Let's begin with the surface that the binder covers: a stretch of beta strands, the loops beside them, and the edges of nearby helices. It is rich in acidic side chains, with small polar and hydrophobic residues scattered among them. It belongs to our target, a molybdopterin-binding oxidoreductase from Halobacteria.

Here is the target's sequence: MSDLEPHAVPDAVLEALGLEDDPGAFDPYTVDSDGWNLEVSGAVTDPLSLSRRDLESFPFETATEDFDCVEGWRADDLAWRGVRVERVLERAGPVADEPHALVRALDGDYACSFPLERLSTALLALELDGEPLPLEHGGPARLVPLDDDDDCWESIKWVSAIEIGDDPFGGDDTAKERALSRLE

The binder is a nanobody, and it starts out like this: EVQLVESGGGVVQPGGSLRLSCAASGFTFSKADMYWYRQAAGIERELIASISSYGTIYYVDSVKGRFTISRDNSENTMYLQMNSLRAEDTGLYYCAALLKGGLRLSSGLYWGQGTLVTVSS

Every structure and outcome here is computed, so what I say about binding reflects the predicted quality of an interface, with no experiment behind it. Residues are numbered sequentially along each chain, without an antibody numbering scheme. Each variant adds one mutation to the best design so far, which I'll call the current lead. At first that is the starting nanobody, which has no reliable placement on the target.

With Tyr35Gln in place, in CDR1, predicted binding falls. Glutamine can still form hydrogen bonds, but it lacks tyrosine's broad aromatic face. That may matter, although with neither design reliably placed, I can't point to a lost contact. We keep the tyrosine.

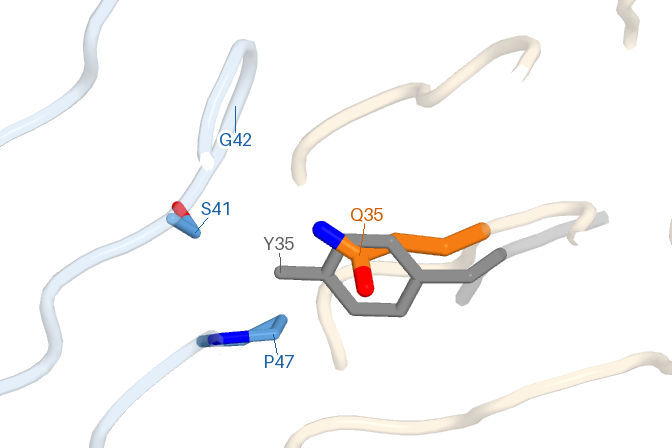
Tyr35Gln, with the old side chain in gray, the new one in orange, and the target's Ser41, Gly42 and Pro47 in blue. These views use one predicted model apiece and draw its polar contacts as dashes; the text goes by what most predictions agree on, which may be fewer bonds.

Compared with the current lead, the variant carrying Asp33Leu shows about the same predicted affinity. This CDR1 mutation trades a negative charge for a hydrophobic side chain of similar size. The binder's position remains uncertain, so there are no contacts to compare, and the lead stays.

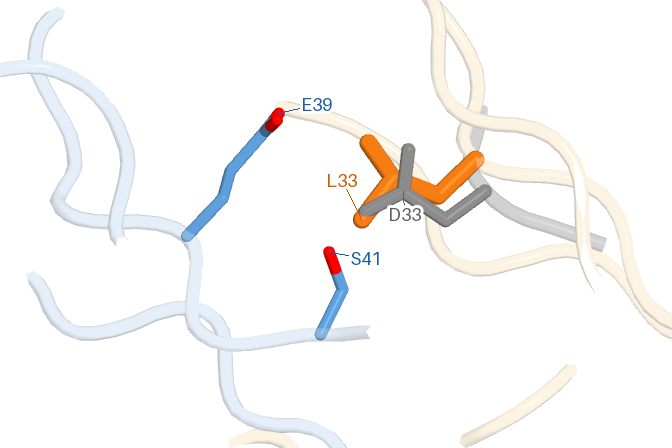
Asp33Leu beside the target's Glu39 and Ser41.

Next the mutation is Tyr54Thr, in CDR2, and the modelled hold on the target is looser. A large ring gives way to a short, branched side chain whose hydroxyl has much less reach. Neither design docks convincingly, so the cause stays open, and we set this variant aside.

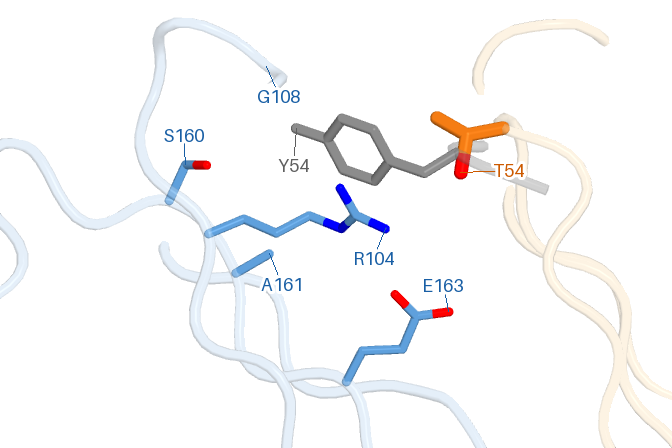
Tyr54Thr with the target's Arg104, Gly108, Ser160, Ala161 and Glu163.

What about Leu98Tyr, in CDR3? Predicted binding worsens. Tyrosine is longer, flatter and more polar than leucine, but without a dependable pose before or after, we can't tell which difference counts. The leucine stays.

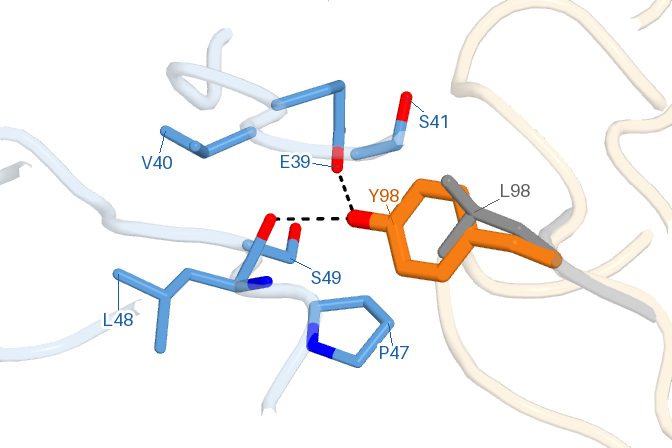
Leu98Tyr, with the old binder laid onto the new pose, near the target's Glu39 to Ser41 and Pro47 to Ser49.

If we make Gly108Phe, also in the binder's CDR3, the nanobody is expected to bind worse. Glycine allows backbone shapes that other residues find costly, so phenylalanine might strain the loop. That is only an inference, since there is still no settled interface to inspect. We keep the glycine.

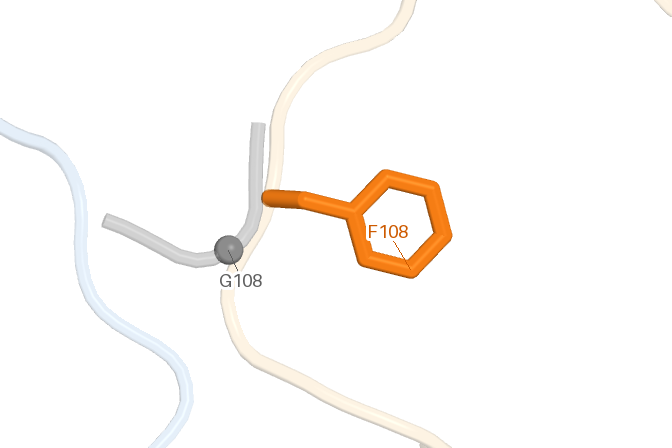
The binder's Gly108Phe, with no target residue close enough to be drawn.

With Arg104Pro in the binder's CDR3, predicted binding rises. The nanobody now takes up a credible pose, yet the proline only grazes the target's Asp54, so direct contact hardly explains the gain. Proline restricts the backbone and may steady the loop, or removing a long, charged side chain may let it settle. This variant becomes the current lead.

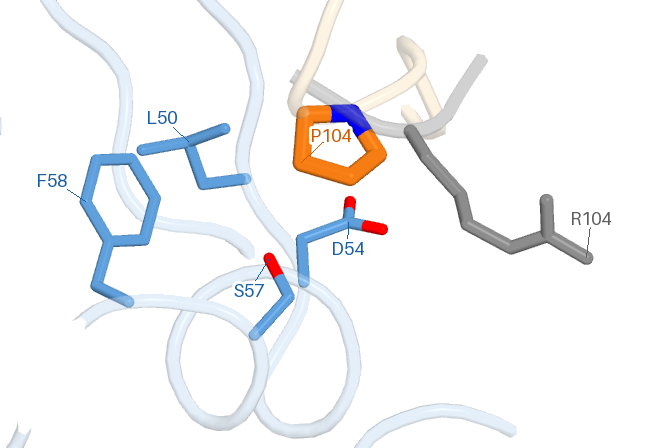
The binder's Arg104Pro near the target's Leu50, Asp54, Ser57 and Phe58.

Against this new lead, the variant carrying Leu98Glu shows a large loss of predicted affinity. In the lead, the binder's Leu98 rests against the target's Pro47, Leu48 and Ser49. With glutamate, the binder can no longer be placed with confidence. A likely reason is the cost of pulling a carboxylate out of water onto a largely nonpolar patch of an already acidic protein. We stay with leucine.

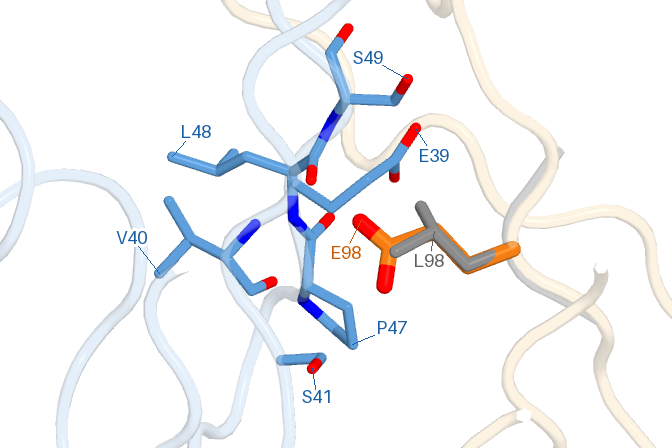
Leu98Glu, with the variant laid onto the earlier design's pose, near the target's Glu39 to Ser41 and Pro47 to Ser49.

Now the mutation is Ser52Tyr, in CDR2, and the computed hold is far looser. The serine makes only glancing contact with the target's Glu163, and with tyrosine the pose becomes unreliable. A light contact doesn't necessarily mean there is space to fill, and I suspect the ring simply doesn't fit. The lead is unchanged.

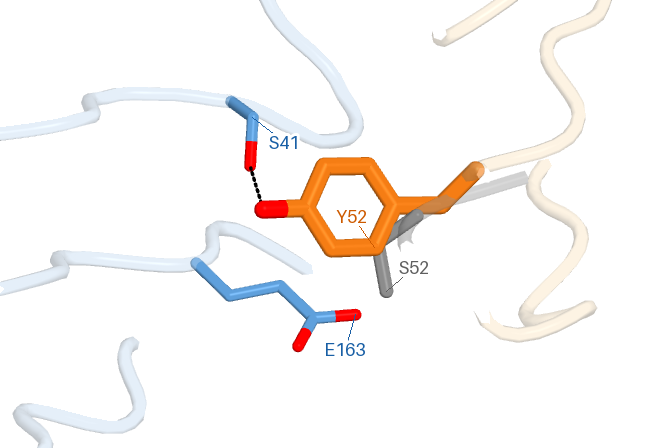
Ser52Tyr beside the target's Ser41 and Glu163.

Take Tyr58Leu, further along CDR2: predicted binding worsens sharply. The tyrosine lies against the target's Ala43, Val95 and Asp166, whereas the leucine variant finds no clear docking position. Hydrophobic character alone seems insufficient here, and the ring's reach and flat face may be what this spot needs. Tyrosine stays.

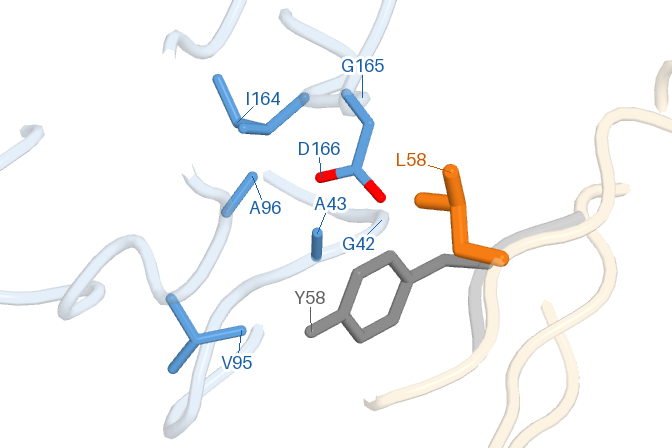
Tyr58Leu with target residues including Gly42, Ala43, Val95 and Asp166.

If we make Leu109Tyr, in CDR3, the nanobody is predicted to bind far worse. The leucine sits against the target's Pro47, a natural pairing of nonpolar surfaces, and with tyrosine the defined pose is lost. Perhaps the longer, rigid ring can't tuck into the same space. We keep the leucine.

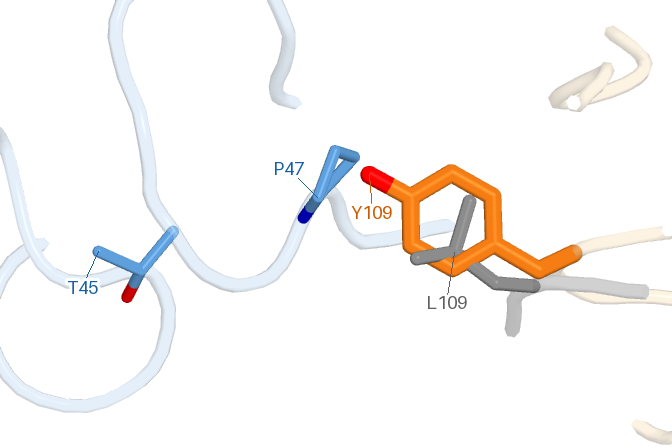
Leu109Tyr beside the target's Thr45 and Pro47.

With Leu98Tyr in place again, this time on the lead that carries the proline, predicted binding falls steeply. Now we can see what is at stake: leucine's fit against the target's Pro47, Leu48 and Ser49 gives way to an uncertain placement. Since both glutamate and tyrosine do poorly, this position appears to favor a nonpolar side chain of moderate size. The lead stands.

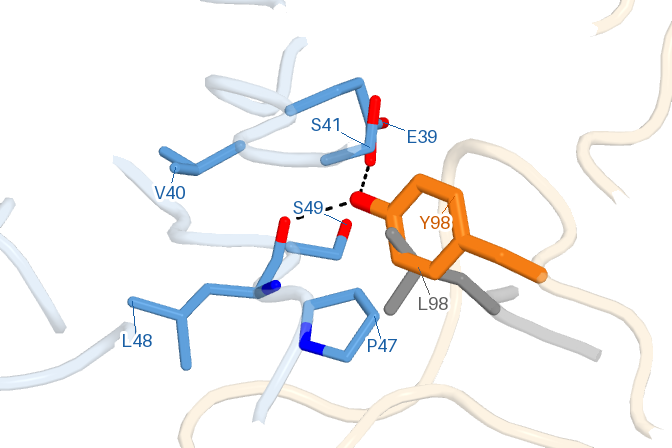
Leu98Tyr with the target's Glu39, Val40, Ser41, Pro47, Leu48 and Ser49.

Compared with the current lead, the variant carrying Asp33Ala shows a large gain in predicted affinity. The binder's aspartate presses against the target's Ser41 and hydrogen bonds to it, but it also holds a negative charge near the target's Glu39. Alanine only brushes those residues.

Meanwhile, CDR2 gains contacts. The binder's Ser52 now packs against the target's Glu163, and its Ser53 and Tyr54 form hydrogen bonds to the target's Glu39 and Ser160, respectively. In exchange, the binder's Tyr37 loses its hydrogen bond to the backbone of the target's Thr45, and Tyr58 comes off the target's Asp166.

My reading is that relieving the repulsion lets CDR2 seat better. Remember, though, that leucine also removes this charge and makes little difference. Alanine's small size may matter, but the leucine variant lacks the proline, so we can't separate size from background. Asp33Ala joins Arg104Pro in the current lead.

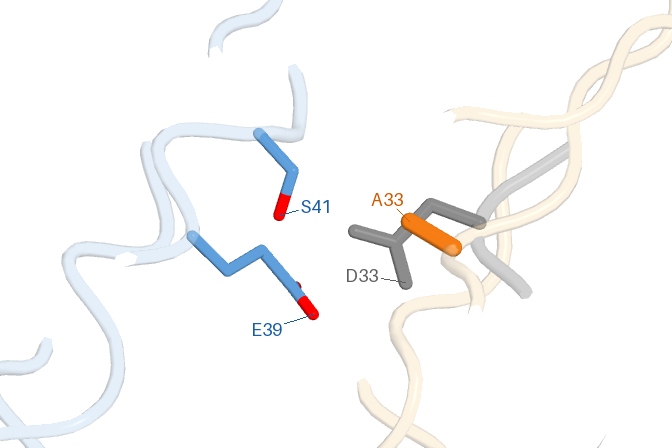
Asp33Ala beside the target's Glu39 and Ser41.

The next mutation is Ser107Tyr, in CDR3, and the modelled hold is looser. The serine just skims the target's Asp46 and Pro47, while tyrosine leans on the target's Leu48 and Arg91. That looks like added packing, so these contacts don't explain the decline. We keep the serine.

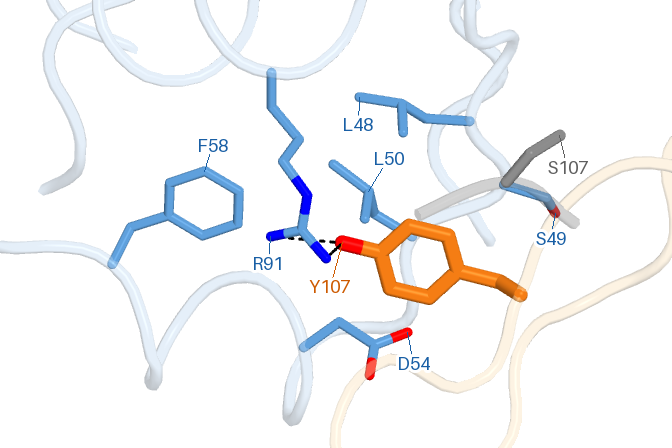
Ser107Tyr, with the old binder laid onto the new pose, near target residues including Leu48, Ser49 and Arg91.

Consider Ser53Val, in CDR2: predicted binding worsens greatly. The serine hydrogen bonds to the target's Glu39 through both backbone and side chain. Valine keeps only a faint contact there, and the binder's neighboring Tyr54 loses its packing against the target's Ala161. Valine has no hydroxyl to offer a carboxylate, and its branching may also nudge the loop out of place. The serine stays.

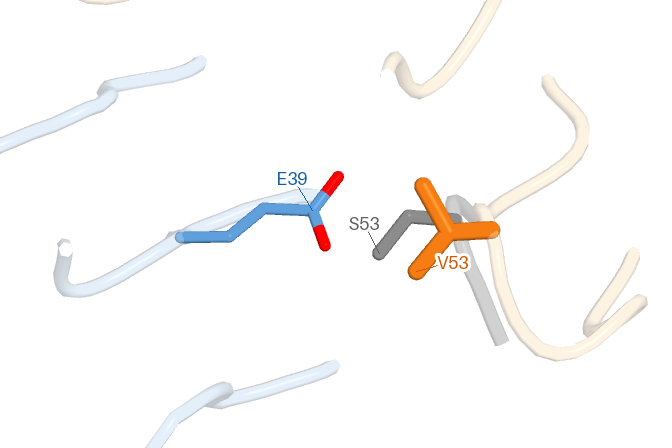
Ser53Val beside the target's Glu39.

If we make Thr56Lys, also in CDR2, the nanobody is expected to bind far worse. The threonine hydrogen bonds to the target's Arg104 and Glu163 and nestles against Glu163 and Phe169. Lysine keeps the packing but loses the hydrogen bonds. It might seem a good partner for glutamate, but a short hydroxyl can serve both charges, whereas lysine may be repelled by the arginine.

The effects also spread. The binder's Ser52 and Tyr54 stop packing against the target's Glu163 and Gly108, respectively, and its Ser53 loses a hydrogen bond to the target's Glu39. The binder's Tyr37, Tyr58 and Leu98 pick up contacts with the target's Thr45, Val95 and Glu39, apparently too little to compensate. We keep the threonine.

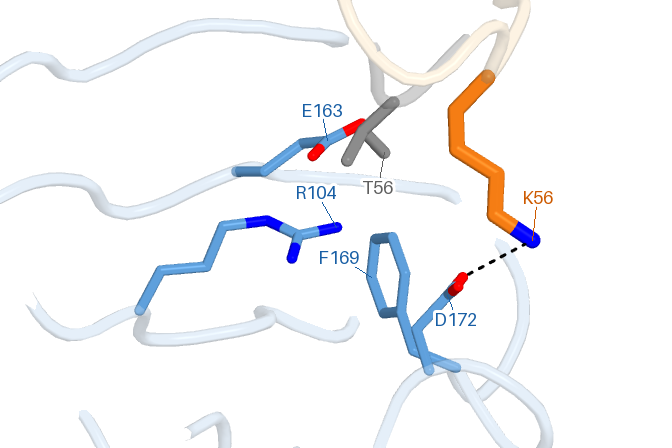
Thr56Lys with the target's Arg104, Glu163, Phe169 and Asp172.

So the best design overall carries Arg104Pro and Asp33Ala. Its interface is modelled with confidence, and its predicted binding is far better than that of the starting nanobody.

Here is its sequence: EVQLVESGGGVVQPGGSLRLSCAASGFTFSKAAMYWYRQAAGIERELIASISSYGTIYYVDSVKGRFTISRDNSENTMYLQMNSLRAEDTGLYYCAALLKGGLPLSSGLYWGQGTLVTVSS

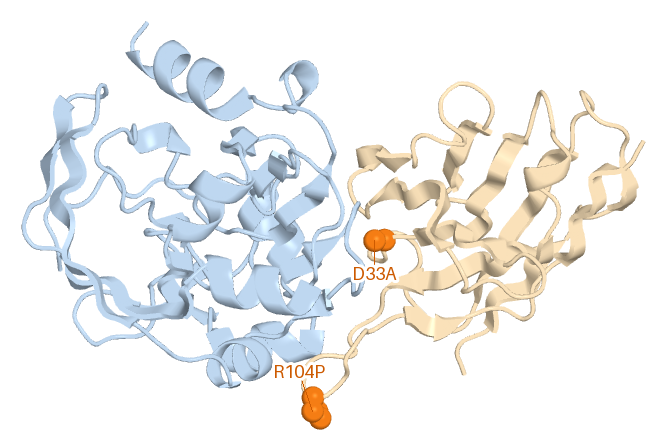
The whole final complex, with the target in pale blue, the binder in pale orange, and the side chains from Asp33Ala and Arg104Pro as orange spheres.

What, then, does this target want from a binder? Along its strands, the predictions favor small hydroxyl side chains in CDR2: Ser53 for the target's Glu39, Ser52 for its Glu163, and Thr56 bridging its Glu163 and Arg104. Around them, they favor tyrosines. The binder's Tyr54 covers the target's Arg104, Gly108, Ser160 and Ala161, its Tyr58 lies on the target's Gly42 and Ala43, and its Tyr35 hydrogen bonds to that glycine's backbone while touching the target's Pro47.

Around that same target proline, the predictions favor leucines at binder positions 98 and 109. They also favor alanine at binder position 33 and proline at 104, although both make little contact themselves. Other binder residues in the modelled interface remain untested: Lys100 meets the target's Asp32 backbone and Asn37, Lys64 forms a salt bridge with the target's Asp166, and Asp61 puts a like charge near that same aspartate.

As for what to avoid in the binder, the predictions argue against negative charge at 33 or 98, bulky rings at 52, 98 and 107 through 109, and giving up the tyrosines or the short hydrogen-bonding side chains. Even on this acidic surface, they prefer a well-placed hydroxyl at 56 to an added positive charge.